# Designing a minibinder against a Nostocales response regulator

The site on this response regulator from Nostocales poses a problem of mixed chemistry. Leucines, isoleucines, a proline and a phenylalanine lie among amides, charged side chains and exposed loop backbone. A binder has to cover the nonpolar surface while finding partners for the polar groups that it takes out of water.

Target sequence, possibly a single domain of the protein: MKKQNLERPRILIADDEENYRNLLTLILDNQGWKVSQASNGKEAIEKVLSLQPDLLILDYRMPGLTGAQVYRYLQLNGINLPVVLVSSEFELQKLASSLGIVHFLNKPFDIQDLLTMIQSAYDNFLIKQ

Starting binder, 63 residues: MKKKKKLNKSKLRKFYYNILKKADKVFEEYKKVKKSGKDKKKEKFLKNQYEQYKKQLKYLEEQ

Backbone model:
């Protein structure tokens, strides 16, 4: 009975840069997402557990836990959701590959590329279910 | 989802200005690296960053 989703899909933005979170929140809310924010890795884990978002935008560099540590925690605890990894790291592809993350973007990115990747990650996850 | 809200122009202007400042800084660094000619990988990286900021600015202008 939970296979039909009549509610707005939920997205969590985990990033320590407030202006960035607020910009993405404005854009994604306009695109039909119910948006929540986390400013650090611990808060990201807490909100994934409590809100059960349909997609996570995960920054690699956050105070406390890094995005890699957050992602590994989720995997070790059997929590599966689509993740888009974002970072200003020069070799993001190597980082994403080491984590098994296939959806990633270097900051700064074209907002249209983010929107396309979010939709792709979300749609691919729905197919697997 | 067919419901689109018109974005708040005051907030858009604030984001636009912040991105413009970031783009200007990246462009100045790009010019330095290009002038020295010593690091082609960094030159390409900075040029790409500048181009991505320009795309963000264009996106906001179209909202």
């Amino acid at each position: 009975m939970k296979k039909q989703n009549l509610e707005r899909p939920r997205i969590l933005i985990a990033d320590d840069e407030e202006n960035y979170r607020n910009l993405l929140t404005l854009i994604l809310d306009n695109q039909g997402w119910k948006v929540s924010q986390a400013s650090n890795g611990k808060e990201a884990i807490e909100k994934v557990l409590s809100l059960q978002p349909d997609l996570l935008i995960l920054d690699y560099r956050m105070p406390g836990l890094t995005g890699a540590q957050v992602y590994r925690y989720l995997q070790l605890n059997g929590i599966n959701l689509p993740v888009v990894l974002v970072s200003s790291e020069f070799e993001l592809q190597k980082l994403a590959s080491s984590l098994g993350i296939v959806h990633f973007l270097n900051k700064p990115f074209d907002i249209q590329d983010l929107l396309t990747m979010i939709q792709s990650a979300y749609d691919n996850f729905l197919i697997k279910q | 989802m067919k419901k689109k809200k018109k974005l708040n122009k005051s907030k858009l202007r604030k984001f636009y200005y912040n991105i413009l400042k970031k783009a200007d800084k990246v462009f100045e660094e790009y010019k330095k690296v290009k002038k020295s000619g010593k690091d082609k990988k960094k030159e390409k990286f900075l040029k790409n960053q500048y181009e991505q900021y320009k795309k963000q600015l264009k996106y906001l202008e179209e909202q």

The binder meets the target with an N-terminal loop and two helices. The loop and first helix lie along the target helix bearing Leu23, Leu26 and Asn30, while the second helix crosses target Pro108 through Gln112. Structures and outcomes here are all computed predictions, not laboratory measurements. Every change is in the binder, and each trial is compared with the running best, initially the starting design.

## Trial 1: Leu12Ile/Phe15Glu/Tyr53Arg

With Leu12Ile/Phe15Glu/Tyr53Arg, predicted affinity goes sharply down. In the starting binder, Phe15 rests against target Asn22, Leu23 and Leu26, Tyr53 lies on target Pro108, and Leu12 only grazes target Leu26. The variant has no reliable placement, so its contacts cannot be read. Replacing two rings with charges beside nonpolar surface is a plausible cause, but the changes cannot be separated. None is kept.

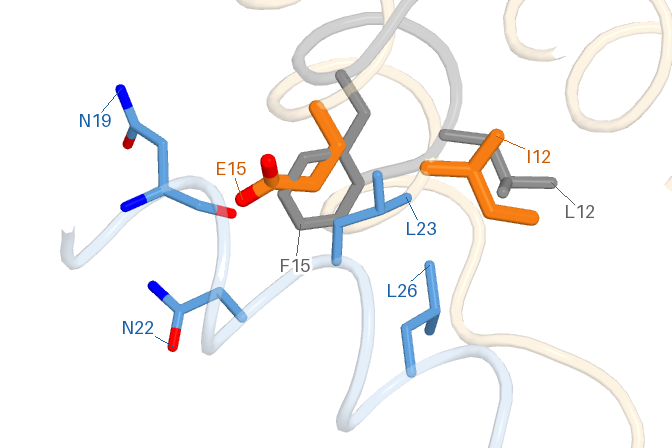
Phe15Glu and Leu12Ile near target Asn19, Asn22, Leu23 and Leu26, with old side chains gray, new ones orange and target residues blue. Dashes in these pictures mark polar contacts in a single prediction; some don't hold up in repeat predictions, and the text doesn't count them.

## Trial 2: Gln56Trp

Gln56Trp is predicted to be about equivalent to the running best. Binder Gln56 hydrogen-bonds to the backbone of target Phe109 and touches target Ile111. Tryptophan does both and adds packing against target Tyr20, Leu23 and Phe109. The binder shifts, however, picking up some contacts elsewhere and losing others, including the bond from its Gln52 to the backbone of target Asp110. Gains and losses may cancel. Gln56 stays.

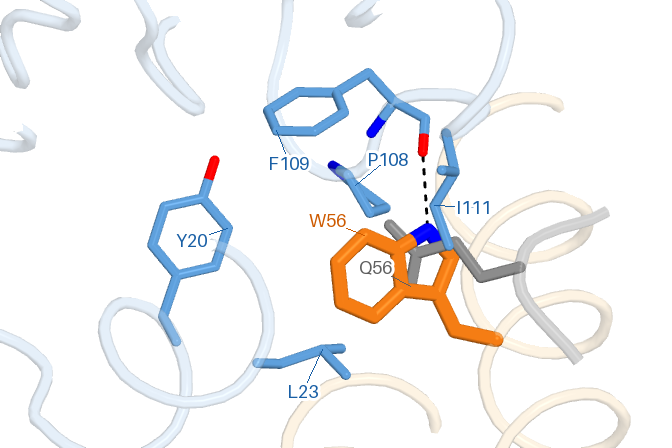
Gln56Trp with target Tyr20, Leu23, Pro108, Phe109 and Ile111.

## Trial 3: Phe45Arg/Gln49Asp

Phe45Arg/Gln49Asp in the binder is predicted to strengthen binding to the target. Both positions are on the second helix, and both keep their partners: position 45 lies against target Phe90 and position 49 against target Pro108. The contacts therefore do not explain the gain. An arginine and an aspartate one turn apart could stabilize the helix by pairing, though that is conjecture. Both changes enter the running best.

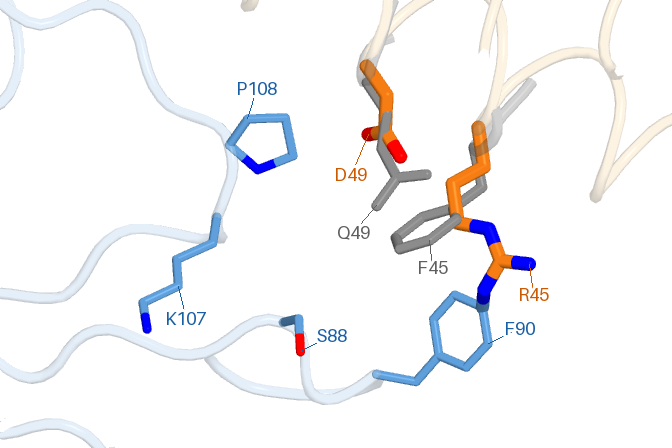
Phe45Arg and Gln49Asp with target Ser88, Phe90, Lys107 and Pro108.

## Trial 4: Lys5Asp/Phe15Asn/Asp49Arg

Lys5Asp/Phe15Asn/Asp49Arg greatly weakens predicted affinity for the target, and no dependable complex emerges. Beforehand, binder Lys5 touches and hydrogen-bonds to target Asn30, Phe15 covers target Leu23 and Leu26, and Asp49 meets target Pro108. The variant puts an acid near target Asp29, swaps a ring for a small amide, and sets a second arginine beside binder Arg45. Any of these could hurt, and all are dropped.

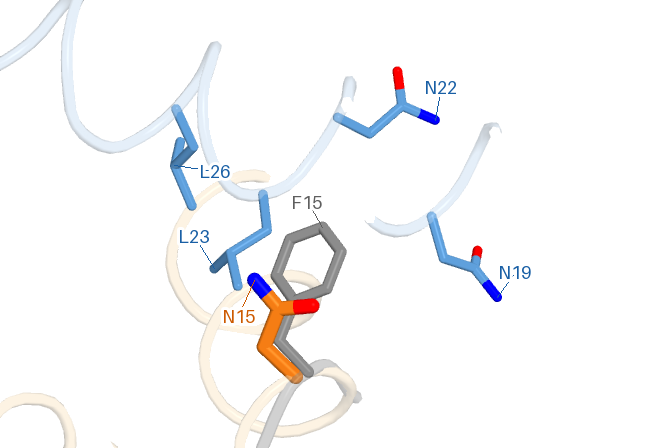
Phe15Asn near target Asn19, Asn22, Leu23 and Leu26, with the variant laid onto the earlier design's pose.

## Trial 5: Lys11Gln/Phe15Glu/Arg45Phe

With Lys11Gln/Phe15Glu/Arg45Phe, the binder is modelled as far looser than the running best. Again its position is too uncertain to show contacts. Binder Lys11 had only brushed target Leu26, and phenylalanine at 45, facing target Phe90, was compatible with a defined complex in the starting design. Suspicion falls on the loss of binder Phe15, common to all three large drops so far but not yet tested alone. The variant is set aside.

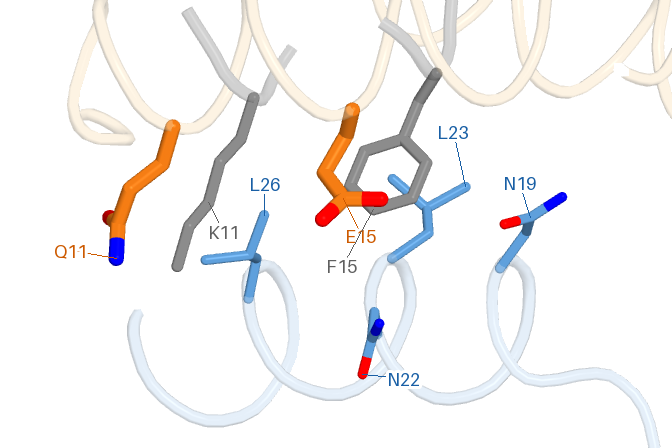
Phe15Glu and Lys11Gln near target Asn19, Asn22, Leu23 and Leu26.

## Trial 6: Lys5Arg/Leu7Ile/Lys14Tyr

With Lys5Arg/Leu7Ile/Lys14Tyr, predicted affinity goes sharply up. In the binder's loop, Arg5 keeps the lysine's hold on target Asn30, adds a backbone-to-backbone hydrogen bond with it, and forms a salt bridge with target Asp29, despite approaching the like charge of target Arg8. Binder Ile7 sits on target Leu26 and Asn30, as leucine did.

On the first helix, Lys14 had no lasting contact, whereas Tyr14 hydrogen-bonds to target Asn19, which binder Phe15 now also touches. New polar links at both ends of the target helix may explain the gain, although no single change can claim it. All three are carried forward.

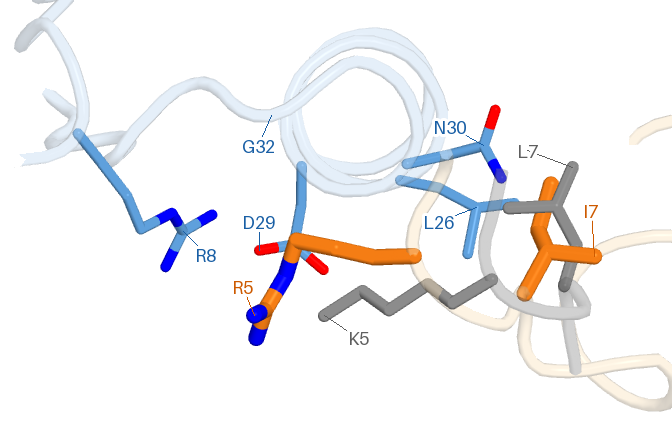
Lys5Arg and Leu7Ile with target Arg8, Leu26, Asp29, Asn30 and Gly32.

## Trial 7: Arg5Leu/Gln52Tyr/Lys55Glu

Arg5Leu/Gln52Tyr/Lys55Glu is predicted to be much weaker than the running best, and the binder finds no clear position. Leucine cannot make binder Arg5's salt bridge to target Asp29. Tyrosine replaces the Gln52 amide that bonded to the backbone of target Asp110, and glutamate brings a like charge to where binder Lys55 lay against that aspartate. Each is a possible liability, and none is retained.

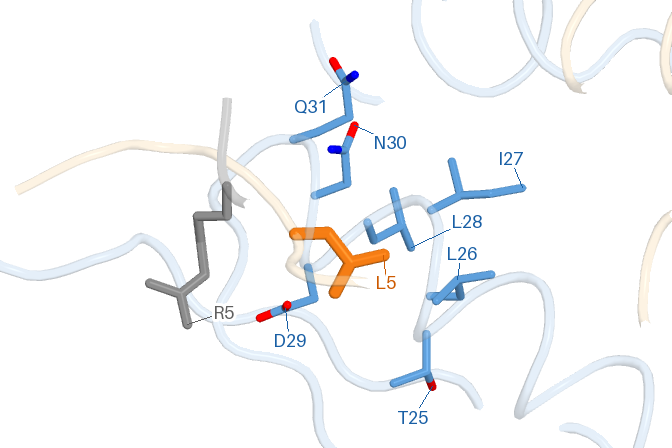
Arg5Leu near target Thr25 through Gln31, with the variant laid onto the earlier design's pose.

## Trial 8: Lys2Leu

Lys2Leu in the binder is predicted to strengthen binding. Lys2, near the tip of the loop, had no consistent partner. Leucine settles against target Pro9, Gln31, Gly32 and Trp33, and far away binder Arg45 gains a hydrogen bond to the backbone of target Lys107. Proline and tryptophan offer nonpolar surface that suits leucine, which probably helps pin down the loop's end. This single change joins the running best.

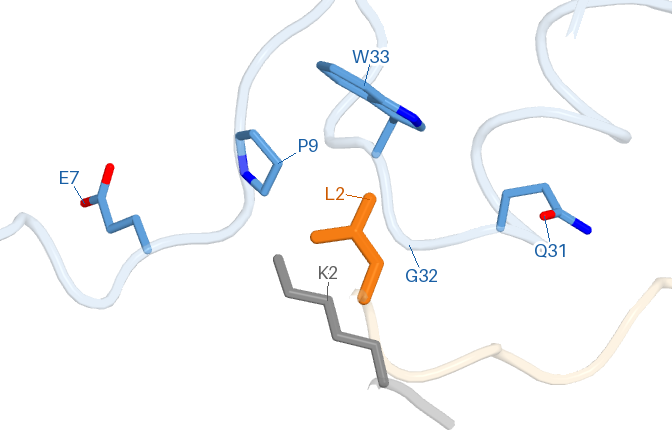
Lys2Leu with target Glu7, Pro9, Gln31, Gly32 and Trp33.

## Trial 9: Arg5Ser/Asn18Asp/Gln56Asn

Arg5Ser/Asn18Asp/Gln56Asn greatly lowers computed affinity for the target. Binder Ser5 only skims target Asn30, giving up the salt bridge and hydrogen bonds of Arg5, and binder Arg45 loses its bond to target Lys107.

The other two changes add hydrogen bonds. Binder Asp18 bonds to target Asn19, which the asparagine hardly reached, and binder Asn56 bonds to the backbone of target Ile111 as well as Phe109. The loosened loop may outweigh these additions. The running best stands.

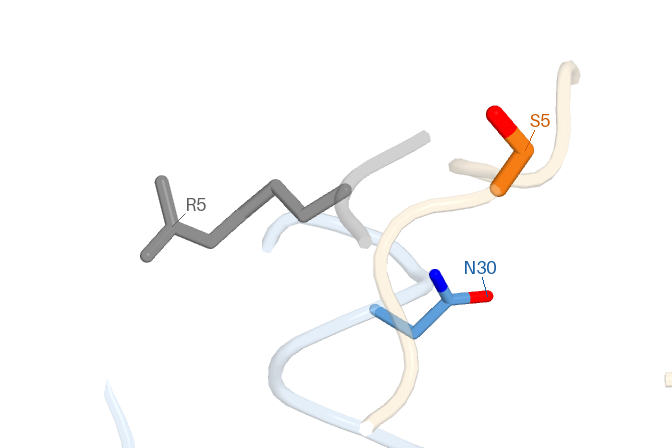
Arg5Ser near target Asn30, with the old binder laid onto the new pose.

## Trial 10: Lys22Phe/Lys55Arg/Gln56Glu

With Lys22Phe/Lys55Arg/Gln56Glu, the binder is expected to hold far more loosely than the running best. Binder Phe22 reaches target Asn19, where the lysine had no stable contact. Binder Arg55 turns simple contact with target Asp110 into a salt bridge and also meets target Pro108 and Phe109.

Binder Glu56, however, loses the bond to the Phe109 backbone and lies against target Leu23 and Ile111. A carboxylate cannot donate a hydrogen bond and is costly to bury, so it is a reasonable suspect. The pose also shifts, taking binder Tyr14 and Phe15 off target Asn19. Nothing is kept.

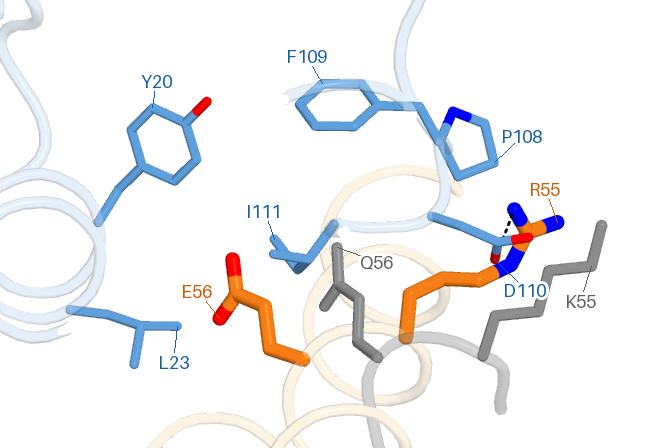
Gln56Glu and Lys55Arg with target Tyr20, Leu23 and Pro108 through Ile111.

## Trial 11: Tyr59Leu

With Tyr59Leu, predicted affinity falls steeply. Near the end of the binder's second helix, Tyr59 lies against target Ile27, Ile111 and Leu115 and hydrogen-bonds to target Gln31. This one change leaves the complex without a trustworthy pose. Being hydrophobic is evidently not enough here, perhaps because leucine lacks the reach and broad face of a ring. Tyr59 stays.

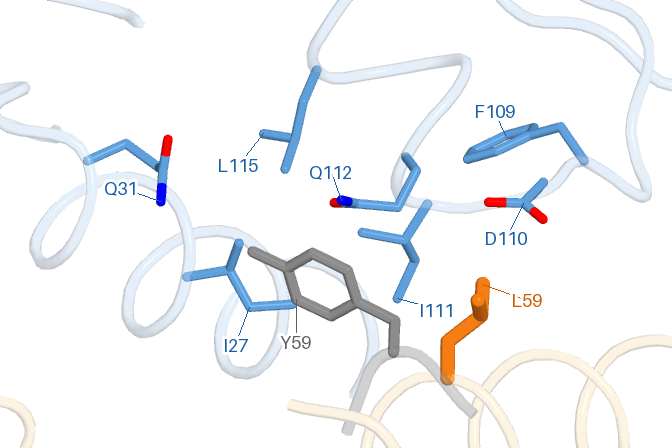
Tyr59Leu with target Ile27, Gln31, Ile111, Gln112 and Leu115.

## Trial 12: Arg5Tyr/Lys6Gln/Gln52Thr

Arg5Tyr/Lys6Gln/Gln52Thr is computed to be much weaker than the running best. Binder Tyr5 keeps none of the arginine's contacts, and Gln6 loses the lysine's faint touch on target Asp29 and Asn30. Binder Leu2 also leaves target Pro9, Gln31 and Gly32, suggesting that the loop's contacts depend on one another. On the second helix, Thr52 still meets target Pro108 and Phe109 but misses the bond to the Asp110 backbone. Either region could account for the loss, and the variant is discarded.

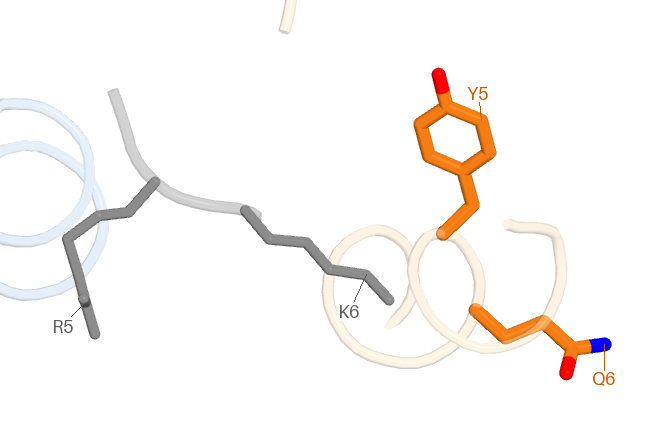
Arg5Tyr and Lys6Gln, with the old binder laid onto the new pose and no target residue close enough to draw.

## Trial 13: Phe15Glu

Phe15Glu in the binder is predicted to weaken binding severely. The ring spans target Asn19, Asn22, Leu23 and Leu26, while glutamate keeps only Asn22 and Leu26. Binder Tyr14, Arg45 and Asp49 also lose contacts, and a few new ones elsewhere do not compensate. Tested alone, the change supports the earlier suspicion: this leucine patch appears to need a large nonpolar partner. Phe15 is retained.

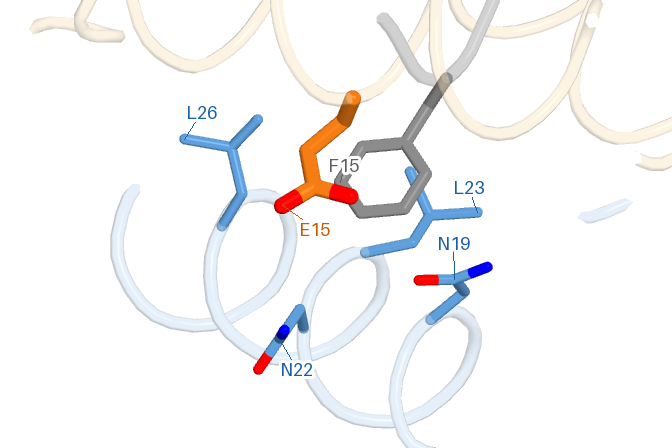
Phe15Glu with target Asn19, Asn22, Leu23 and Leu26.

## Trial 14: Lys4Arg/Arg5Gly/Gln52Asn

Lys4Arg/Arg5Gly/Gln52Asn weakens predicted affinity for the target. The binder's loop slips by one residue. Gly5 hardly meets target Asn30, but Arg4, formerly a lysine in marginal contact, takes over the Asp29 salt bridge and the backbone pairing with Asn30. Binder Met1 likewise replaces Leu2 at target Pro9 and Gly32. Binder Asn52 bonds to the backbone of target Pro108 instead of Asp110.

The substitute arginine may explain why this loss is milder than in the other trials that remove Arg5. The changes are not adopted.

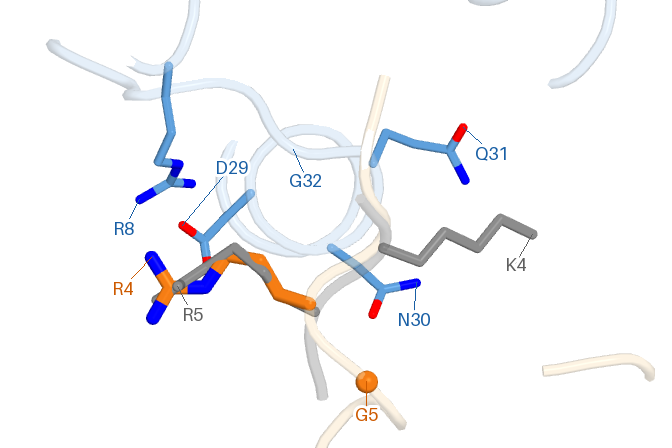
Arg5Gly and Lys4Arg with target Arg8 and Asp29 through Gly32.

## Trial 15: Asp49Asn

With Asp49Asn, the binder is predicted to be on par with the running best. The amide sits on target Pro108 as the acid did, so a negative charge at binder position 49 seems unnecessary, which argues against the charge pairing considered in trial 3. Binder Arg45 loses its bond to the target Lys107 backbone at no evident cost. Asp49 remains.

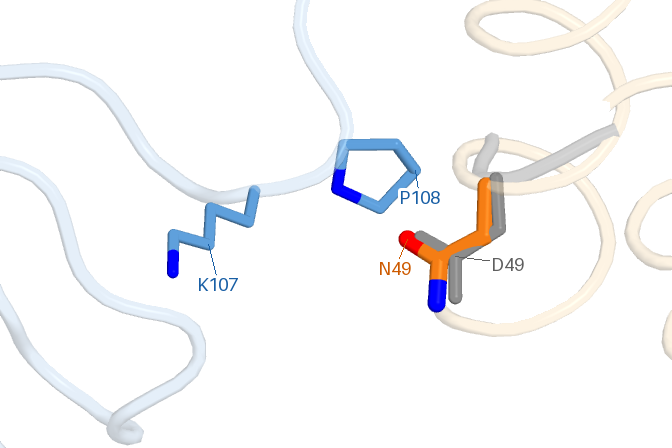
Asp49Asn with target Lys107 and Pro108.

## Trial 16: Lys41Val/Tyr59Trp

With Lys41Val/Tyr59Trp, predicted affinity stays about level. Binder position 41 has no regular target contact as either residue. Trp59 covers target Ile27, Ile111 and Leu115 as tyrosine did, without the hydrogen bond to target Gln31, and binder Leu60 gains contact with Ile111. Set beside the leucine result, this suggests that the ring matters more than the hydroxyl. Neither change is carried forward.

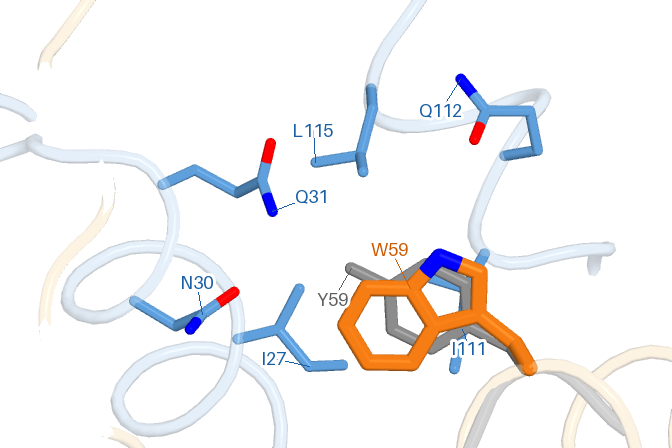
Tyr59Trp with target Ile27, Asn30, Gln31, Ile111, Gln112 and Leu115.

## The resulting design

The overall best is the design from trial 8, carrying Lys2Leu/Lys5Arg/Leu7Ile/Lys14Tyr/Phe45Arg/Gln49Asp. It is predicted to bind far more strongly than the starting binder, with a confidently modelled interface.

Final binder: MLKKRKINKSKLRYFYYNILKKADKVFEEYKKVKKSGKDKKKEKRLKNDYEQYKKQLKYLEEQ

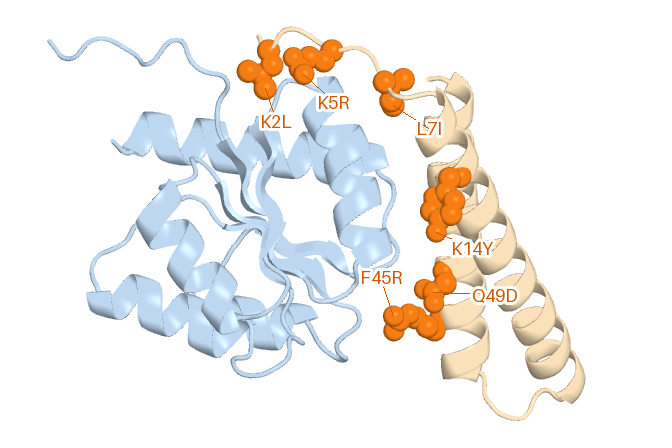
The whole final complex, with the target pale blue, the binder pale orange and side chains that differ from the start as orange spheres.

## What this target wants from a binder

The predictions favor aromatic rings on two nonpolar patches: phenylalanine at binder position 15 over target Leu23 and Leu26, and tyrosine or tryptophan at 59 over target Ile27, Ile111 and Leu115. They also favor an attached N-terminal loop, with leucine at 2 against target Pro9 and Trp33 and arginine at 5 engaging target Asp29 and Asn30. The evidence for Arg5, as for its companions Ile7 and Tyr14, comes only from combined changes.

Along target Pro108 to Ile111, the favored design offers hydrogen bonds to exposed backbone from glutamines at binder positions 52 and 56, with tryptophan tolerated at 56. Arg45 and Asp49 help as a pair for unclear reasons, and asparagine serves about as well at 49.

The clearest things to avoid are glutamate at binder position 15 and leucine at 59. With less certainty, the predictions also discourage removing Arg5 or placing an acid at 55 or 56. An extra hydrogen bond or salt bridge is no guarantee of better predicted binding when established contacts are lost along the way.